# A nanobody against a LuxR family regulator

The target is a LuxR family transcriptional regulator from Nocardiaceae, possibly a single domain of it: MTTTTRRRPDQDGSATVRTDGHTDSTTYQRPSLTVREIEVLISWFRCDSKPAVAASMFLSLGTVNTHLTRIRQKYAAVGRPAPTKASLVARALQDGLIDIDEL

The starting binder is a nanobody (VHH) of 119 residues: EVQLVESGGGLVQPGGSLRLSCAASGRTFSLYKMGWFRQAPGQEREFVALIYVESGYTDYSDSAKGRFTISRDNAKNTVYLQMNSLKPEDTGVYFCAAQLIDNLLVVYWGQGTQVTVSS

In silico complex, binder last:
């Protein structure tokens, strides 16, 4: 990655060939989310509010908040912070936890 | 499948008390997380209290802490919500809820019991 910040030819003289165009795009480091954390996350994307998540999953509001905080901490720990609902949606899409049609 | 029947709602003055009951049908009562949600007119249904029937672990909303107590009677397959120091903002329909501890996708609901706190 750092090498690609500058589009300089390699020193060995094969400067114009780039083989990284077909790199697997799933190189993101994934946080170790529990099954329950994934379920809370997906429910939160489908709900208009945290109380609605609590009702749909039969959790206390405090438990919903705790799970979301842990999810955010885990994403930050792998260098992919997600401080907003929108950024969490982006992370979940990147990681294949949801399809955009499921939202 | 479990069926839940709430009772014990009614009209009470501010500062009063009520005890709600939720009778659960079925022979797997100990495998449930059970609890209470409430809904005021025009509001979302909000969490009040829960109990894991087997372990007795409980949790409460901030508004319920210190005033409400959830408990169970395993012999009667019944969960109770003792509500003390009631306030007008506690007014609403109180719904019993149940979920198998290993089936997080399905929540069973009762029909609700009305609680009205009014002078």
């Amino acid at each position: 990655m750092t090498t690609t910040t500058r589009r300089r030819p390699d020193q060995d003289g094969s400067a114009t060939v780039r083989t990284d165009g077909h790199t697997d795009s799933t190189t993101y480091q994934r946080p170790s989310l529990t099954v329950r954390e994934i379920e809370v996350l997906i429910s939160w994307f489908r709900c208009d509010s945290k109380p609605a998540v609590a009702a749909s999953m039969f959790l206390s509001l405090g438990t919903v908040n705790t799970h979301l905080t842990r999810i955010r901490q885990k994403y930050a720990a792998v260098g992919r912070p997600a401080p907003t609902k929108a950024s969490l949606v982006a992370r979940a899409l990147q990681d294949g936890l949801i399809d955009i049609d499921e939202l | 499948e479990v069926q839940l029947v709430e009772s014990g709602g009614g009209l009470v003055q501010p500062g009063g008390s009520l005890r709600l009951s939720c009778a659960a049908s079925g022979r797997t009562f100990s495998l449930y997380k059970m609890g209470w949600f409430r809904q005021a007119p025009g509001q979302e249904r909000e969490f009040v209290a829960l109990i894991y029937v087997e372990s007795g672990y409980t949790d409460y909303s901030d508004s319920a802490k210190g005033r409400f107590t959830i408990s169970r009677d395993n012999a009667k397959n019944t969960v109770y919500l003792q509500m003390n120091s009631l306030k007008p903002e506690d007014t609403g329909v109180y719904f019993c809820a149940a979920q198998l501890i290993d089936n997080l996708l399905v929540v069973y609901w009762g029909q609700g019991t009305q609680v009205t706190v009014s002078s």

All structures and outcomes here are model predictions, and none comes from an experiment. Residues are numbered sequentially along each chain, without an antibody numbering scheme.

The starting site centers on a target loop that carries F58 and S60. Target F58 is surrounded by binder K33 from CDR1, framework F37, L50 from CDR2, and A97, Q99 and V107 from CDR3. Binder K33 also hydrogen bonds to the F58 backbone, while lying near the like charge of target R36. Target S60 rests against binder F47 and hydrogen bonds to binder D59. Nearby, binder F37 and W109 cover the helix bearing target A54 and A55, and binder E44 hydrogen bonds to target S49.

Each mutant is built from, and compared with, the best design so far, called the working design.

## Around the target's F58 loop

The first mutant combines D59L in CDR2 with V107T in CDR3. Binder D59 hydrogen bonds to target S60, and V107 lies against target F58. The predicted effect is strongly negative, and the starting sequence remains the working design. The mutant cannot be placed reliably on the target, so its contacts are unknown. Leucine cannot form the aspartate's hydrogen bond, and threonine brings a hydroxyl up to an aromatic ring. Either could be costly, but this pair does not separate them.

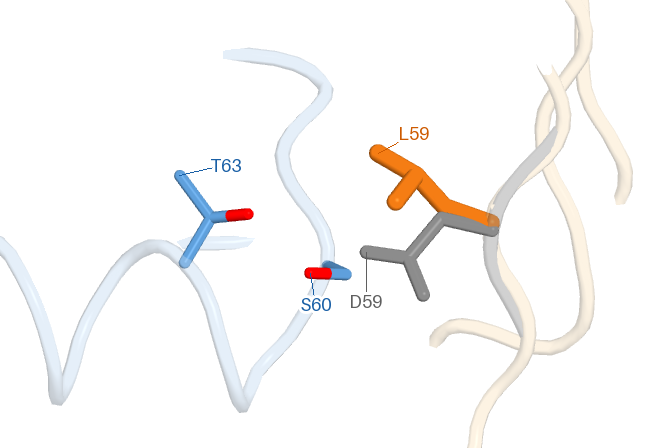
D59L near target S60 and T63, with the mutant laid onto the earlier pose; in close-ups the old side chain is gray, the new one orange and target residues blue. Dashes in these pictures mark polar contacts in a single prediction; the text follows the consensus of the predictions, so the two can differ.

A98V enlarges a CDR3 residue that only grazes target F58. This substitution is predicted to boost binding, and it enters the working design. Valine grazes F58 just as alanine did, so the contacts do not explain the gain. Its branched side chain may steady the base of CDR3, between A97 and Q99, which both meet the ring.

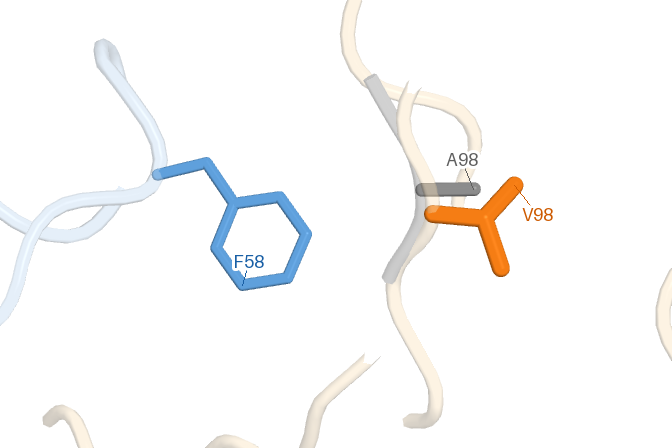
A98V beside target F58.

The next mutant pairs G35R in CDR1 with V98T. Both original residues have only marginal contact with target F58. Together the substitutions are predicted to diminish binding sharply, and both are dropped. No dependable pose emerges. A long, charged arginine may not fit where glycine sat beside the ring, and threonine makes position 98 more polar, but their shares of the loss are unknown.

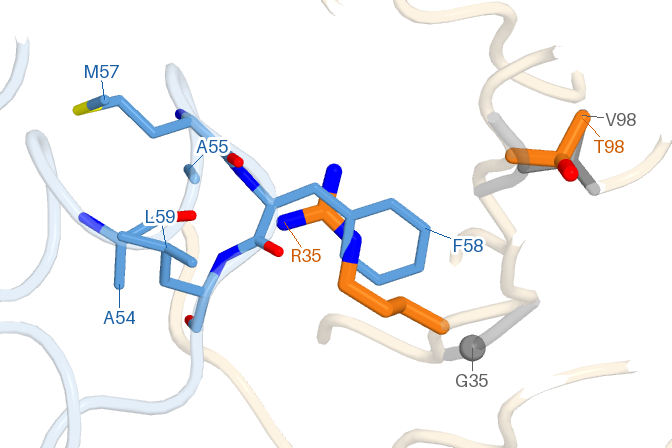
G35R and V98T laid onto the earlier pose, with target A54, A55, M57, F58 and L59.

## CDR3 and CDR1 near the target's charged helix residues

L105T alters a CDR3 leucine that brushes target E39. The predicted effect is neutral, and the working design keeps leucine. Threonine makes no lasting contact with the target, which suggests that the light touch on E39 contributes little.

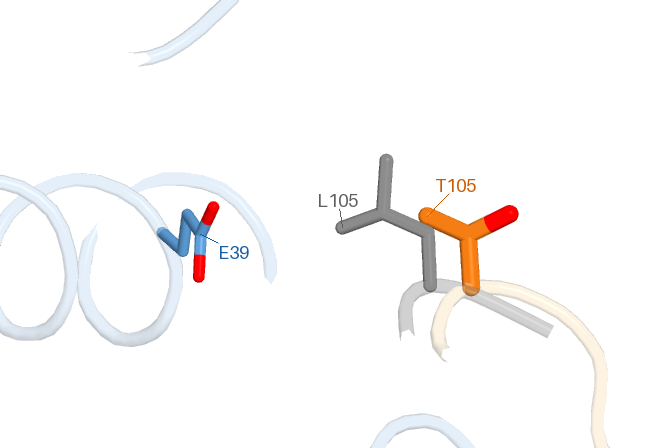
L105T near target E39.

K33R and L105K are then tested together. Binder K33 lies along target F58, hydrogen bonds to its backbone and sits near target R36, while L105 has only its slight contact with E39. Here the predicted effect is heavily negative, so neither is kept. The model finds no convincing placement. Arginine preserves the charge at position 33, but its broad guanidinium group may not reproduce the lysine's fit. The new lysine also adds positive charge toward a target already rich in arginine. Neither explanation is tested separately.

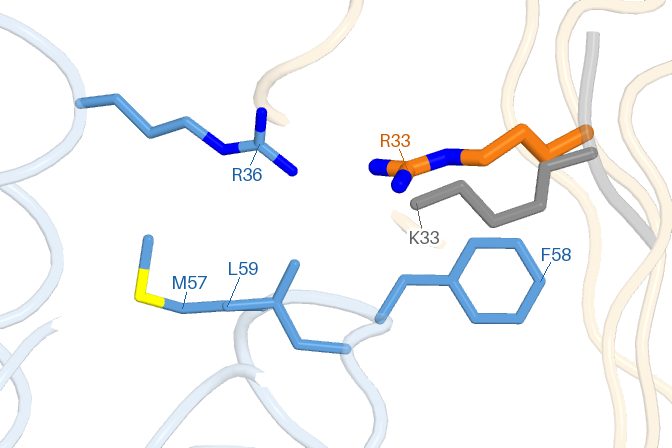
K33R among target R36, M57, F58 and L59.

## Binder positions 59 and 107

D59T changes only the CDR2 aspartate, which in the working design both hydrogen bonds to target S60 and packs against it. It is predicted to diminish binding, and aspartate stays. Threonine retains just a glancing contact with S60. Although it has a hydroxyl, it probably lacks the reach or geometry to replace the carboxylate as a partner for the serine.

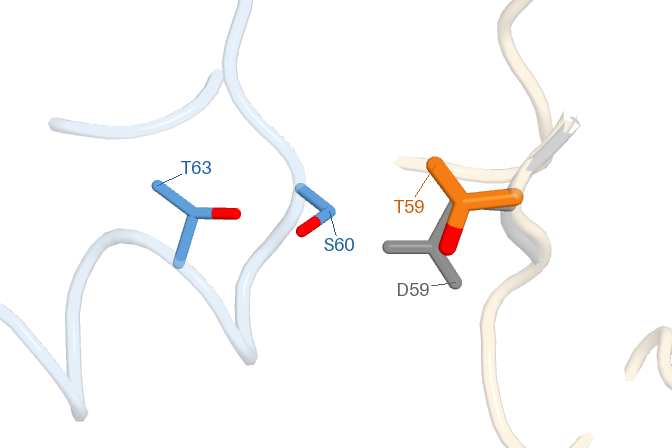
D59T facing target S60 and T63.

Another mutant joins D59F to V107I, replacing the partner of target S60 and a valine that rests on target F58. The predicted effect is severely negative, and the pair is discarded. There is no trustworthy pose to inspect. Phenylalanine cannot supply the aspartate's hydrogen bond, and even the extra carbon of isoleucine might crowd F58, though its own effect is unknown.

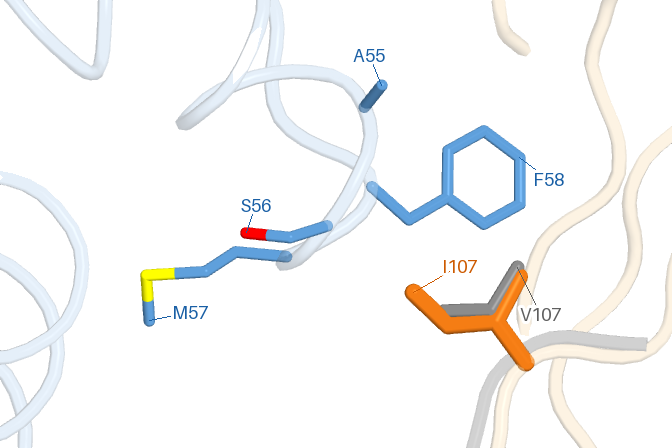
V107I laid onto the earlier pose, with target A55, S56, M57 and F58.

D59L now appears alone, again replacing the aspartate that bonds to and lies against target S60. The predicted effect is negative, and the working design is unchanged. The leucine only skims target S60 and T63, while binder F47 gains packing against the target's own L59. That added nonpolar contact apparently does not repay the lost hydrogen bond. The loss is smaller than with D59L and V107T together, suggesting that V107T did harm of its own, although that earlier mutant also lacked V98.

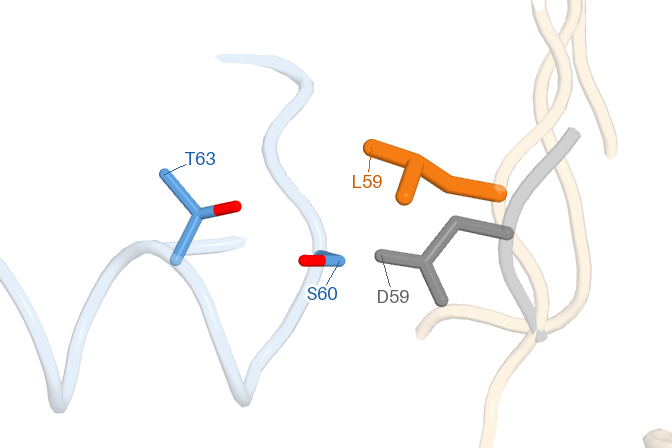
D59L beside target S60 and T63.

## The middle of CDR3

N103D and V106T change two CDR3 residues that have no consistent contact with the target. The pair is predicted to boost binding, and both join V98 in the working design. Neither new residue makes a steady contact either, so the pose offers no direct explanation. Added negative charge could suit the target's many arginines, and threonine could be more comfortable than valine in an exposed position. The gain belongs to the pair.

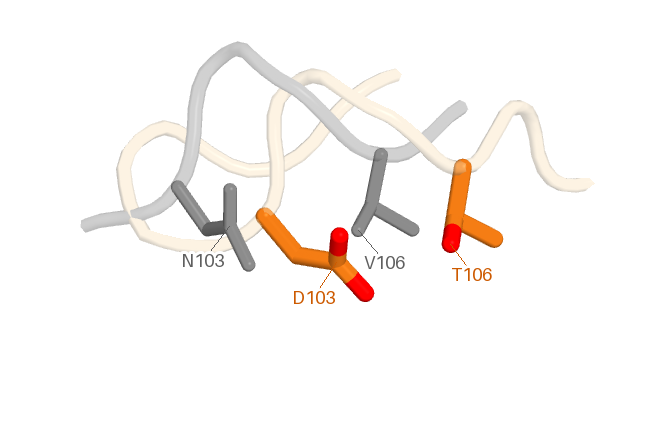
N103D and V106T, with no target residue close enough to be drawn.

## The pocket for F58 and its CDR2 rim

M34Y in CDR1 comes with V107M in CDR3. Binder M34 is at the fringe of target F58, whereas V107 presses on it. A steep drop in binding is predicted, and both are left behind. The mutant has no well-defined pose. Position 34 usually points into a nanobody's core, where tyrosine might distort the fold, and methionine at 107 is longer and more flexible than valine. Replacing V107 has gone badly each time, but always alongside another substitution.

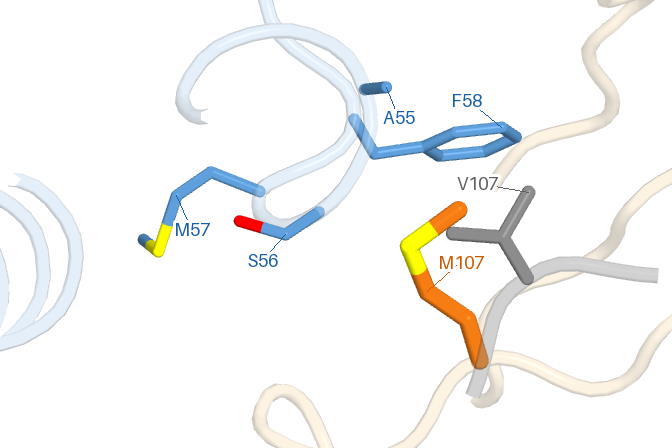
V107M near target A55, S56, M57 and F58.

G35A is combined with D59F. The glycine lies just within reach of target F58, and the aspartate hydrogen bonds to target S60. These substitutions are predicted to diminish binding greatly and are not carried forward. Once more, the complex cannot be modelled with confidence. Losing the S60 bond is a plausible cause, given the single mutants at position 59. The methyl group at 35 may also take up room that F58 needs.

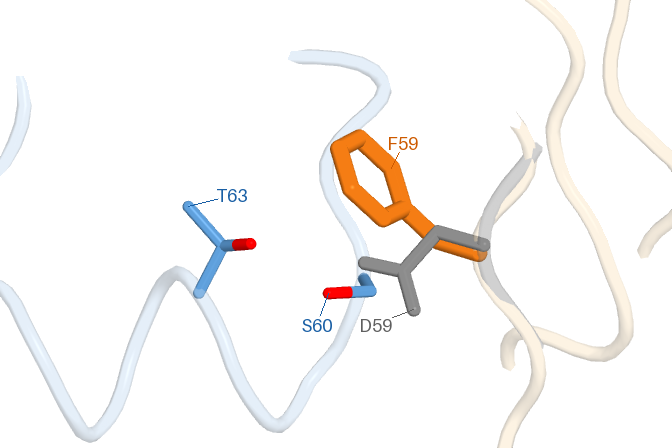
D59F laid onto the earlier pose, next to target S60 and T63.

Q99W replaces a CDR3 glutamine that lies against target F58. The predicted effect is strongly negative, so glutamine is retained. No credible binding pose is found. Tryptophan can pack well with phenylalanine, but here its rigid double ring probably occupies space that the target loop requires.

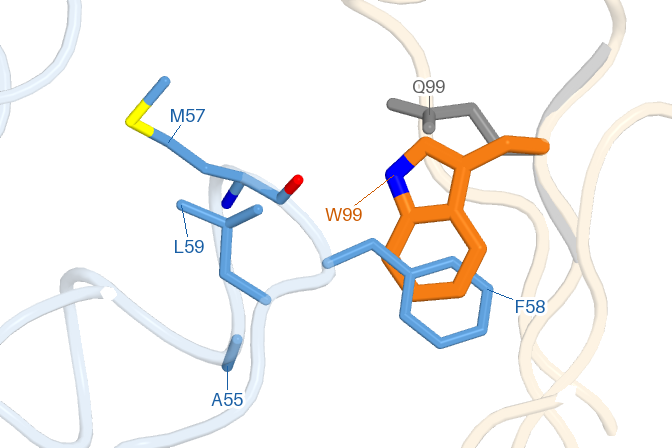
Q99W laid onto the earlier pose, with target A55, M57, F58 and L59.

A97L enlarges another CDR3 residue in direct contact with target F58. It is predicted to diminish binding by a wide margin, and the working design keeps alanine. Leucine still packs against F58, so the loss is not a matter of a missing contact. More likely, the larger side chain stops the ring from settling as deeply. A nonpolar contact needs the right shape as well as the right chemistry.

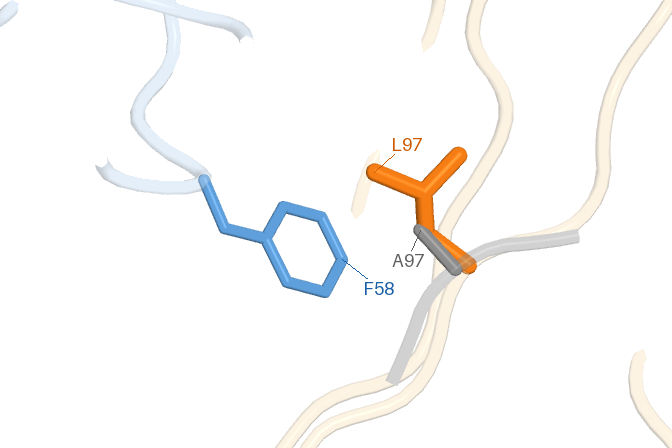
A97L against target F58.

L50I and D59T both fall in CDR2. In the current working design, L50 lightly touches target F58 and S60, and D59 hydrogen bonds to S60. Their predicted effect is very negative, and neither is adopted. The pose becomes too uncertain to read. D59T alone cost less in an earlier working design, so moving the branch point of residue 50 closer to the backbone may add to the damage.

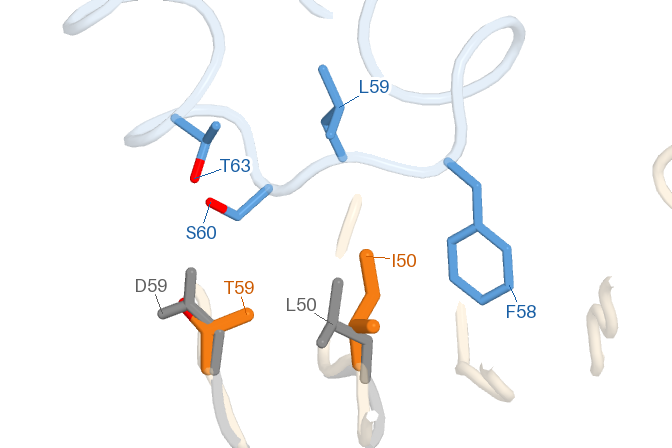
L50I and D59T laid onto the earlier pose, with target F58, L59, S60 and T63.

## The outer parts of CDR2 and CDR3

S55N in CDR2 is paired with T106V, which restores the original CDR3 valine. Neither binder S55 nor T106 holds a steady target contact. Predicted binding is essentially unchanged, and the working design keeps serine and threonine. The replacements also stay clear of the target. This hints that N103D mattered more than V106T in their shared gain, although S55N could be masking a difference.

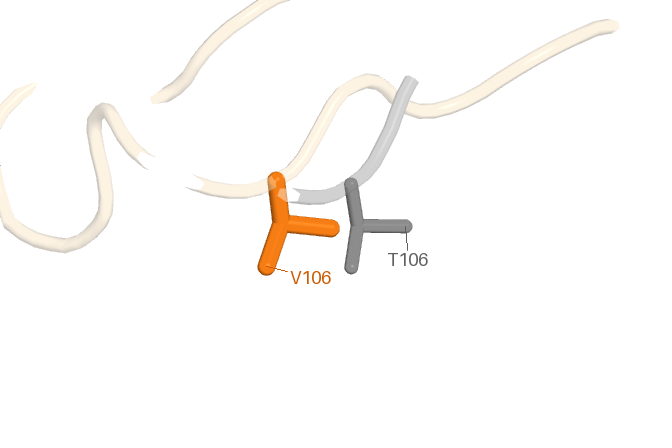
T106V, with no target residue near enough to be drawn.

Y57G in CDR2 accompanies L105Y in CDR3. At this stage, neither old residue has a persistent contact with the target. The predicted effect is positive, and both substitutions enter the working design. G57 makes no steady contact, but Y105 packs against target R7, R8 and P9, and its backbone hydrogen bonds to that of R7. A tyrosine ring offers a broad surface for proline and for the long side chains of arginine, so it may help hold the target's N-terminal segment along CDR3. The contacts point to L105Y, but a contribution from Y57G cannot be excluded.

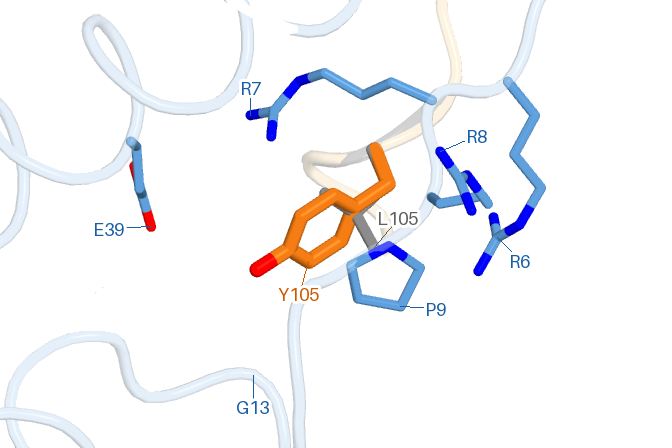
L105Y with the old binder laid onto the new pose, showing target R6, R7, R8, P9, G13 and E39.

I101V shortens a CDR3 residue that has no stable contact with the target. The predicted effect is negligible, and isoleucine stays. Valine makes no steady contact either, consistent with a position that lies outside the interface.

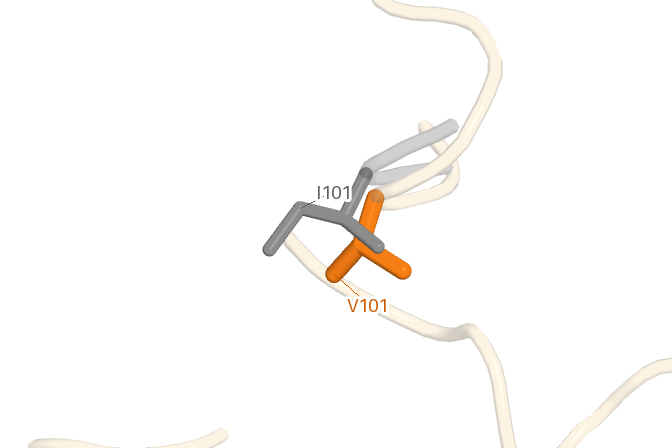
I101V, with no target residue in drawing range.

## The whole interface

The best design overall carries Y57G, A98V, N103D, L105Y and V106T: EVQLVESGGGLVQPGGSLRLSCAASGRTFSLYKMGWFRQAPGQEREFVALIYVESGGTDYSDSAKGRFTISRDNAKNTVYLQMNSLKPEDTGVYFCAVQLIDDLYTVYWGQGTQVTVSS

It is predicted to bind far better than the starting nanobody, with moderate confidence in the modelled interface. The contacts around target F58 and S60 persist, and the target's N-terminal segment now runs alongside CDR3 and the framework that follows it. Binder Y105, V107 and W109 form backbone hydrogen bonds with target R7, T5 and T3, respectively, like neighboring strands in a sheet.

Binder D103 and T106, which had no steady contacts when introduced, now engage target R6 through a salt bridge and a hydrogen bond, respectively. Binder L4, Y108 and Q111 add contacts near the start of the target chain.

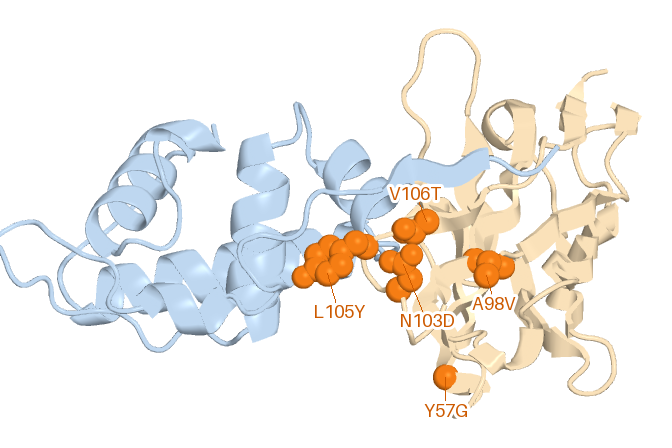
The final complex, with the target pale blue, the binder pale orange and the side chains that differ from the start as orange spheres.

## What this target wants from a binder

The predictions favor a close-fitting pocket for target F58, with small A97 and slender Q99 left intact and valine next to them at 98. Keeping K33, M34, G35, L50 and V107 is also prudent, though the evidence for each comes only from double mutants. Framework F37, F47 and W109 provide aromatic surface around this part of the site, and E44 supplies a polar partner for target S49.

At target S60, the predictions favor binder D59, whose hydrogen bond neither threonine nor leucine replaces. Along the target's N-terminal segment, they favor an aromatic residue at 105, an acidic one at 103 and a CDR3 backbone free to pair with the target's. Threonine at 106 suits target R6, although its separate value is unproven. Positions 55 and 101 appear to tolerate conservative changes. The main things to avoid are extra bulk in the F58 pocket and the loss of the carboxylate facing S60.